Side-chain substitutions in a minibinder against an archaeal GIY-YIG nuclease family protein

Target, an archaeal GIY-YIG nuclease family protein or one of its domains: MGDYSIYYITRGPVRGSCEHRHRTIGYAYHCLRHDIESAEKEGTFSDRRIYAVANGRERELLEHEILELDSARRDSLNREILKQDKKRLTGSNKR

Starting binder, 89 residues: MSFREVERRVEEMKRKTGVDIEPFINMGYLNFNAKIPKKLRKKKKEIKKFFDDIFEEVEREKGRPLKRKIKEAKNKKGEHFVVGRIRLN

Predicted starting complex, target first:
Amino acid sequence: MGDYSIYYITRGPVRGSCEHRHRTIGYAYHCLRHDIESAEKEGTFSDRRIYAVANGRERELLEHEILELDSARRDSLNREILKQDKKRLTGSNKR
Amino acid sequence: MSFREVERRVEEMKRKTGVDIEPFINMGYLNFNAKIPKKLRKKKKEIKKFFDDIFEEVEREKGRPLKRKIKEAKNKKGEHFVVGRIRLN
């Protein structure tokens, strides 16, 4: 009976590793977005990528994981759009 | 320009200069990381020009300017890099 596990990390040669073990691609995406924003505030950009770690072995994302990443990006954009709509509906239109 | 052609041109530049260059696509950008050890500091300008030339070709193929940046960077280990990216969409 093997302990099969998978988690996701973000890392790059310049920015280093996030030092987190993300259970989902969505959490890893959020972590990557945070580093991108942090790097922009520093006047540079993030070279981190998302990798899977399966049973202690790091690998590139598979096709279905890439699709999940694309979905996480779309969900994040949709939530941002919904936040703007809620602000308008609650009277945020008053300036 | 295809990513395979970018890879081919990177391999040529690696052979010419000895500089370790990694191209990759991430988050809608074409990216480059070039590690610049002390003995290859004189190659830095050539690497920047190489990235800039590729980015100009990408812009010509798109027919418009694209968001792009080339910078020098250093990691926590003190290793020096030239990094670049261009937005593809």

Nothing here was made or assayed; all structures and binding effects are computational predictions.

The starting binder used four strands and a loop. Its first strand lay against target Arg48 and Arg49, and its loop residue Met27 reached target Tyr29, Leu32 and Arg73. The second strand met target Asp47, while the third and fourth covered target Pro13, Val14 and Gly43 to Phe45. Each binder mutant was compared with the baseline, the best design up to that point.

1. The substitution p.Gly84Leu was predicted to be deleterious. Binder Gly84, in the fourth strand, had grazed target Phe45, whereas leucine made no lasting contact. Binder Met27 exchanged target Arg73 for Arg33, and binder Tyr29 gained a hydrogen bond to target Glu40. The added bulk may have shifted the interface.

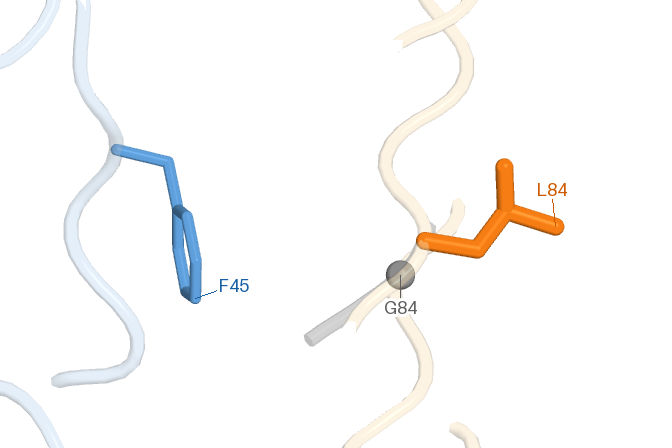
The p.Gly84Leu substitution near target Phe45, with the old side chain gray, the new one orange and target residues blue. In every panel, a dashed line is a polar contact in that particular model; a bond that most other predictions lack is treated as absent in the text.

2. For p.Met27Ile + p.Gly84Ile, the predicted effect was deleterious. Flexible binder Met27 had nestled among target Tyr29, Leu32 and Arg73. Isoleucine branches near the backbone and might have fitted poorly at either position, but the mutant could not be placed reliably.

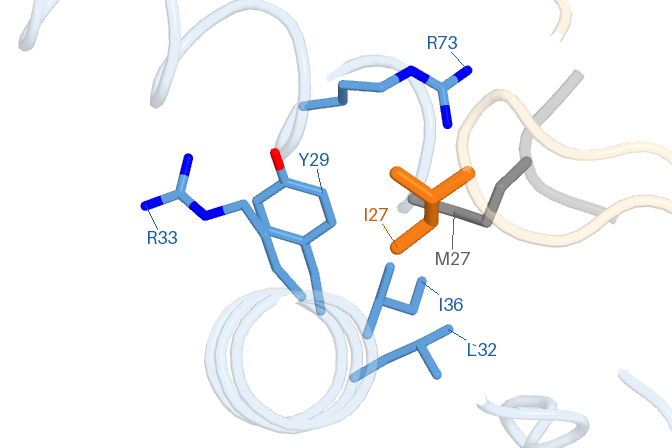
The p.Met27Ile substitution with target Tyr29, Leu32, Arg33, Ile36 and Arg73.

3. The pair p.Phe24Leu + p.Met27Phe was predicted to be deleterious. It removed the binder's first-strand ring from target Arg49 and put a rigid ring in the loop. Either could have spoiled the fit, and the binding geometry was uncertain.

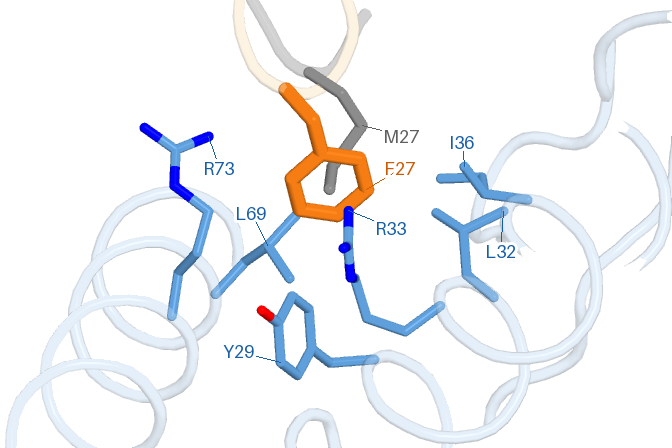
The p.Met27Phe substitution with target Tyr29, Leu32, Arg33, Ile36, Leu69 and Arg73.

4. Together, p.Glu22Met + p.Asn33Asp + p.Ala73Val + p.Val83Phe were predicted to be strongly deleterious. No dependable arrangement emerged. Methionine could not keep binder Glu22's salt bridge to target Arg49, and aspartate risked repelling target Asp47, previously hydrogen-bonded to binder Asn33. The other substitutions added bulk near target Val14 and Phe45.

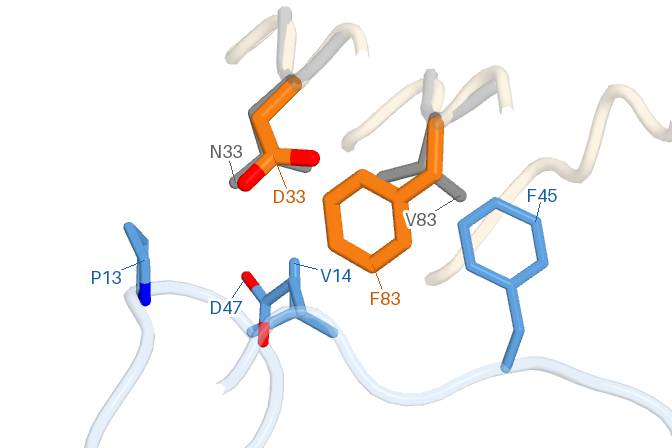
The p.Val83Phe and p.Asn33Asp substitutions, laid onto the baseline pose, with target Pro13, Val14, Phe45 and Asp47.

5. Alone, p.Asn75His was predicted to be strongly deleterious. Binder Asn75, in the third strand, had hydrogen-bonded to the backbone of target Pro13 and rested against Val14. The mutant's position was unresolved, but a larger ring plausibly could not reproduce the amide's geometry.

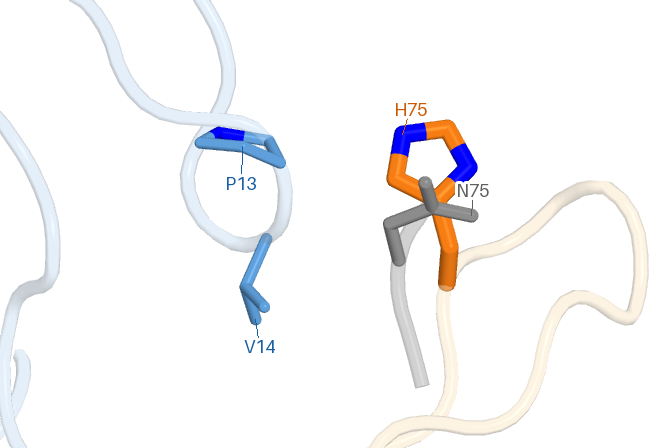
The p.Asn75His substitution, laid onto the baseline pose, with target Pro13 and Val14.

6. The prediction for p.Glu22Arg + p.Lys74Arg + p.Gly84Pro + p.Arg85His was strongly deleterious, with no trustworthy docking. Binder Glu22 and Arg85 had formed salt bridges with target Arg49 and Glu40, respectively. Charge reversal at the first, shortening at the second and proline within a strand were all possible causes.

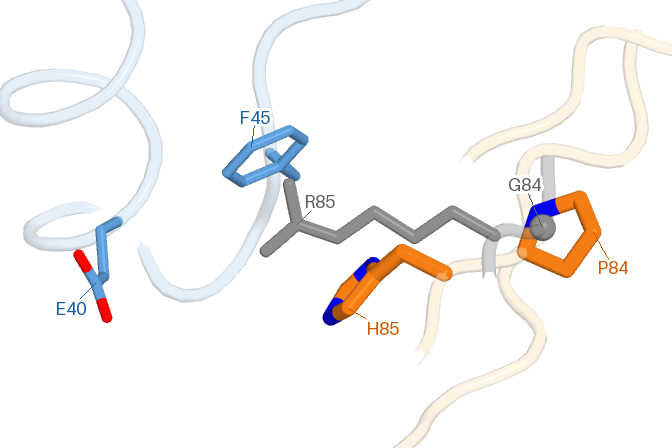
The p.Arg85His and p.Gly84Pro substitutions with target Glu40 and Phe45.

7. The mutant p.Phe81Leu + p.Gly84Asn was predicted to be strongly deleterious. Binder Phe81, in the fourth strand, had covered target Pro13 and Val14. Leucine offered less surface, although the accompanying substitution and an uncertain placement left the cause open.

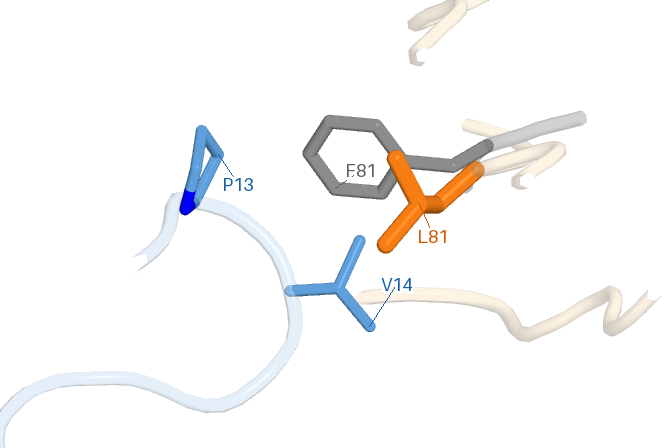
The p.Phe81Leu substitution, laid onto the baseline pose, with target Pro13 and Val14.

8. Combining p.Asn33Gln + p.Lys74Arg was predicted to be strongly deleterious. Both preserved chemical character, yet no reliable complex resulted. Binder Lys74 had only brushed target Val14, while Asn33 had engaged target Asp47, so lengthening the second-strand amide was a plausible but unproven cause.

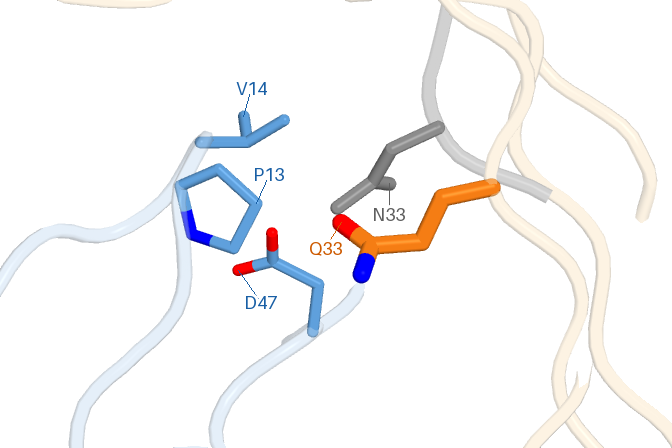
The p.Asn33Gln substitution with target Pro13, Val14 and Asp47.

9. By itself, p.Phe81Met was predicted to be strongly deleterious, and the binder's placement became uncertain. Methionine is hydrophobic but lacks a flat face. Aromatic rings stack well against proline, suggesting that target Pro13 and Val14 needed shape as well as hydrophobicity.

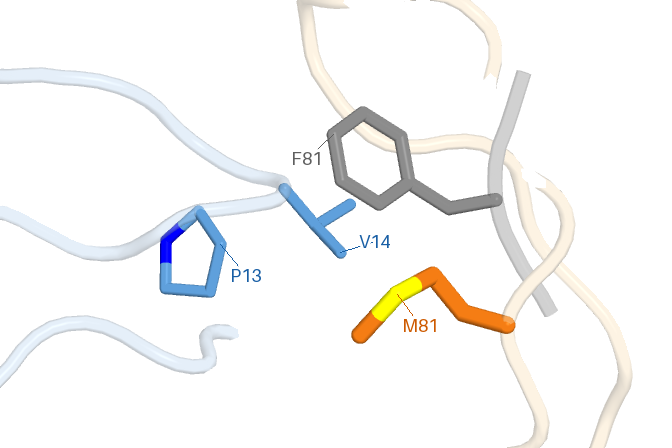
The p.Phe81Met substitution with target Pro13 and Val14.

10. The substitution p.Asn26Phe was predicted to be beneficial. Binder Asn26, in the first strand, had hydrogen-bonded to the backbone of target Arg48 and touched Arg49. Phenylalanine kept the Arg49 contact and reached target Leu32 and Leu69, while binder Ala73 settled against target Val14. Burying this nonpolar surface apparently outweighed losing the hydrogen bond, binder Arg85's salt bridge to target Glu40 and binder Lys71's contact with target Thr44. This mutant became the baseline.

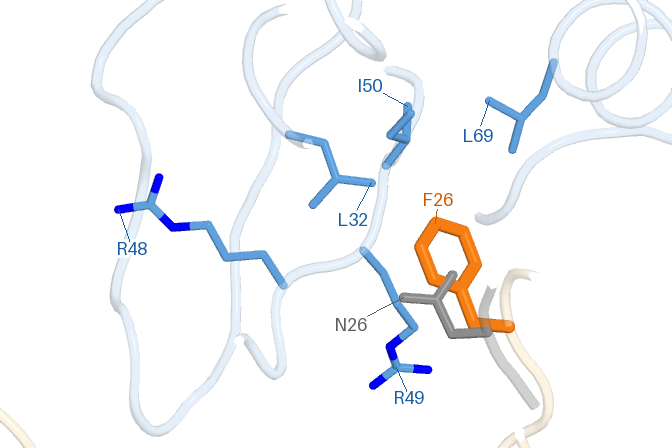
The p.Asn26Phe substitution with target Leu32, Arg48, Arg49, Ile50 and Leu69.

11. The predicted effect of p.Arg85Lys was neutral. With the salt bridge already gone, binder Arg85 simply leaned on target Phe45, and lysine did likewise, probably through its similar hydrocarbon stem. The baseline kept arginine.

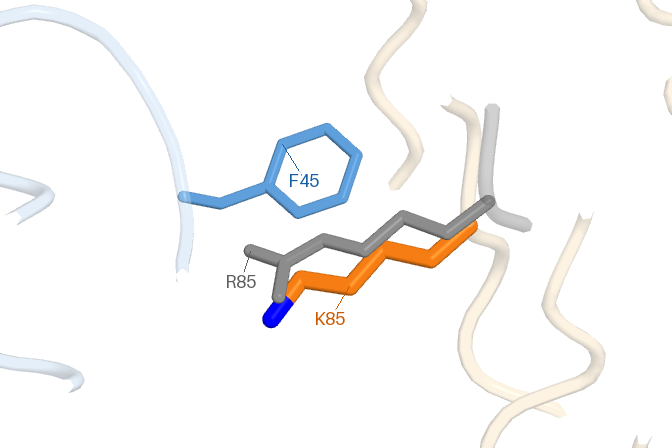
The p.Arg85Lys substitution with target Phe45.

12. Jointly, p.Met27Leu + p.Phe81Trp were predicted to be beneficial. Binder Leu27 retained methionine's contact with target Arg73 but not those with Tyr29 and Leu32, while Trp81 kept an aromatic face over target Pro13 and Val14. Binder Asn33 traded its hydrogen bond to target Asp47 for contact with Pro13, and binder Lys69 replaced Lys71 in bonding to the backbone of target Gly43. Binder Glu22 also neared the like-charged target Glu60. The broader ring may have helped, but neither substitution was tried alone. Both entered the baseline.

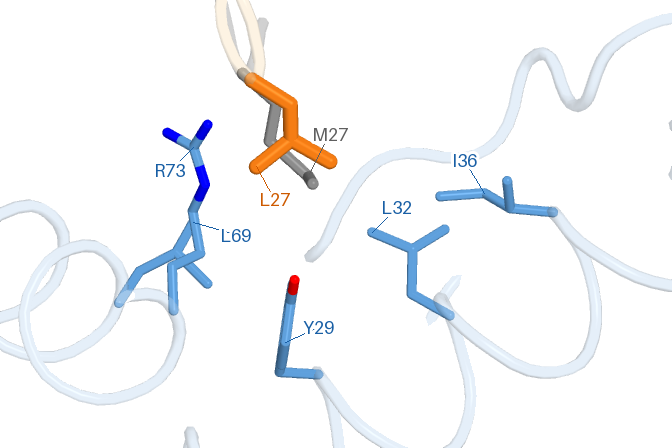
The p.Met27Leu substitution with target Tyr29, Leu32, Ile36, Leu69 and Arg73.

13. With p.Glu22Gln + p.Ala73Ile, the prediction was strongly deleterious, and no convincing complex formed. Neutralizing binder Glu22 removed possible repulsion from target Glu60 but also the charge that paired with Arg49. Isoleucine may have crowded target Val14, which binder Ala73 already touched.

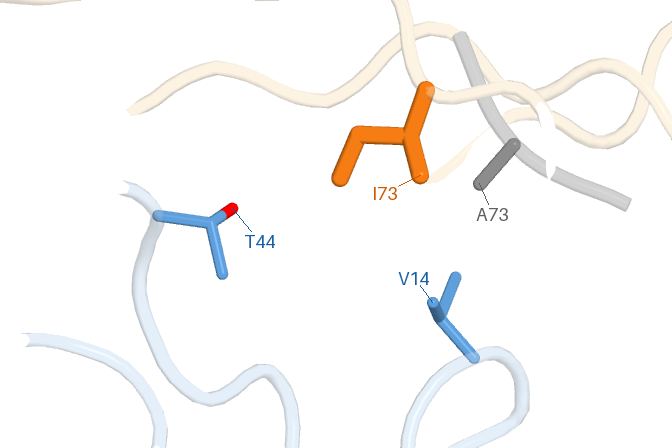
The p.Ala73Ile substitution with target Val14 and Thr44.

14. The combination p.Met1Leu + p.Lys69Met + p.Lys71Gln + p.Arg85Gln was predicted to be beneficial. Binder Met69 gave up lysine's hydrogen bond to target Gly43 and lay along Gly43, Thr44 and Phe45. Binder Gln71 kept a hydrogen bond to target Thr44 and contact with Phe45, but lost a bond to that residue's backbone. Binder Gln85 still touched target Phe45, and Leu27 gained target Leu69; binder position 1 stayed off the interface. Uncharged side chains may have been easier to bury around Phe45, though no substitution was isolated. All four were carried forward.

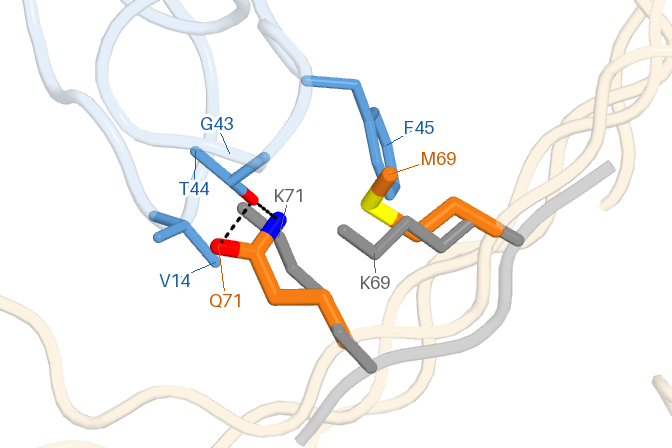
The p.Lys71Gln and p.Lys69Met substitutions with target Val14, Gly43, Thr44 and Phe45.

15. The mutant p.Phe26Leu + p.Leu27Gln + p.Lys67Ile + p.Val83Gly was predicted to be strongly deleterious. It shrank the side chain facing target Leu32 and Leu69, made its neighbor polar, removed binder Lys67's salt bridge to target Glu40, and stripped away the valine against target Val14 and Phe45. Any of these could have contributed, and the placement was unreliable.

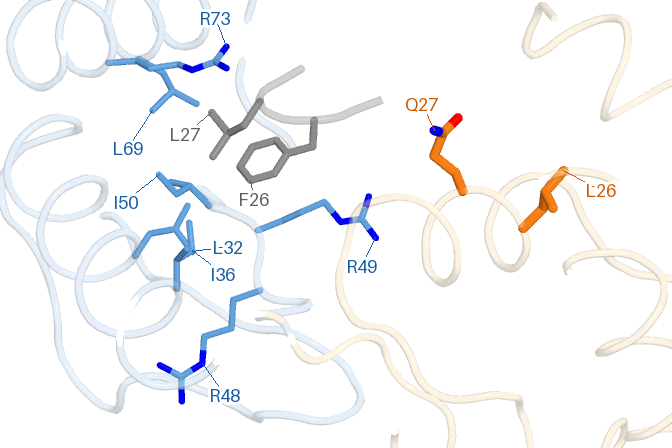
The p.Leu27Gln and p.Phe26Leu substitutions, laid onto the baseline pose, with target Leu32, Ile36, Arg48, Arg49, Ile50, Leu69 and Arg73.

16. The substitution p.Asn33Arg was predicted to be strongly deleterious. Arginine kept asparagine's contact with target Pro13 and added hydrogen bonds to Tyr51 and the Asp47 backbone, while binder Gln71 gained packing against target Thr44. However, arginine approached the positive target Arg49, and binder Asn75 and Val83 lost contact with target Val14. Repulsion and disturbed packing probably outweighed the new bonds.

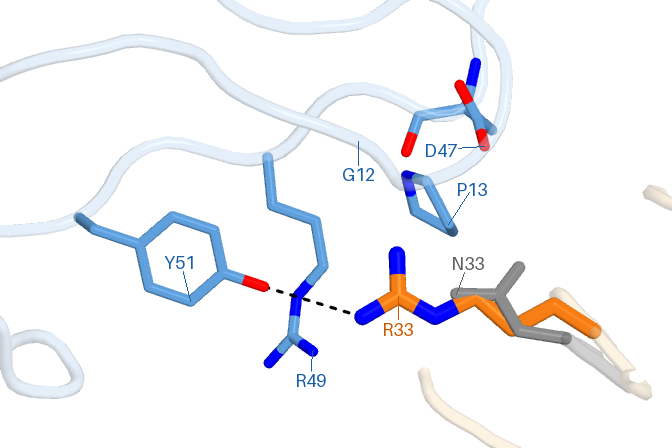
The p.Asn33Arg substitution with target Gly12, Pro13, Asp47, Arg49 and Tyr51.

The best design was mutant 14, carrying p.Met1Leu + p.Asn26Phe + p.Met27Leu + p.Lys69Met + p.Lys71Gln + p.Phe81Trp + p.Arg85Gln. It was predicted to be far better than the start, with a confidently modelled interface.

Final binder: LSFREVERRVEEMKRKTGVDIEPFIFLGYLNFNAKIPKKLRKKKKEIKKFFDDIFEEVEREKGRPLKRMIQEAKNKKGEHWVVGQIRLN

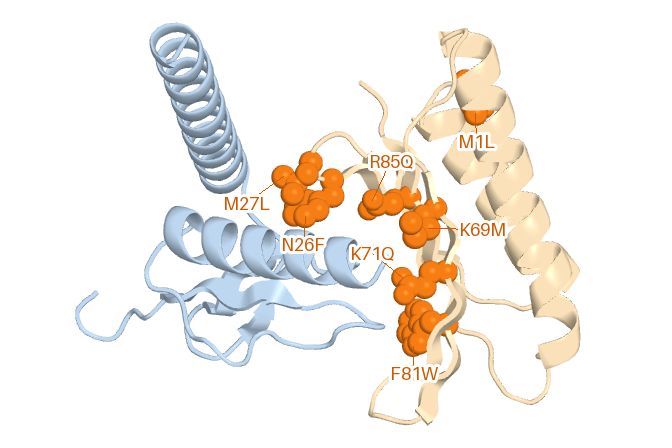
The final complex, with the target pale blue, the binder pale orange and side chains that differ from the start as orange spheres.

The predictions favored covering three target surfaces. Target Leu32, Arg49, Leu69 and Arg73 suited phenylalanine at binder position 26 and leucine at 27, with Phe24 and acidic Glu22 also facing Arg49. Target Pro13 and Val14 suited an aromatic ring at binder position 81, asparagine at 33 and 75, and compact Ala73 and Val83. The target's Gly43 to Phe45 loop accepted uncharged binder Met69, Gln71 and Gln85, with binder Lys67 pairing with target Glu40.

Single substitutions argued against leucine at binder position 84, histidine at 75, methionine at 81 and arginine at 33. Removing the charge at position 22 or enlarging position 73 also looked unfavorable, though only in combinations. Overall, the predictions favored well-fitted nonpolar contacts over additional hydrogen bonds.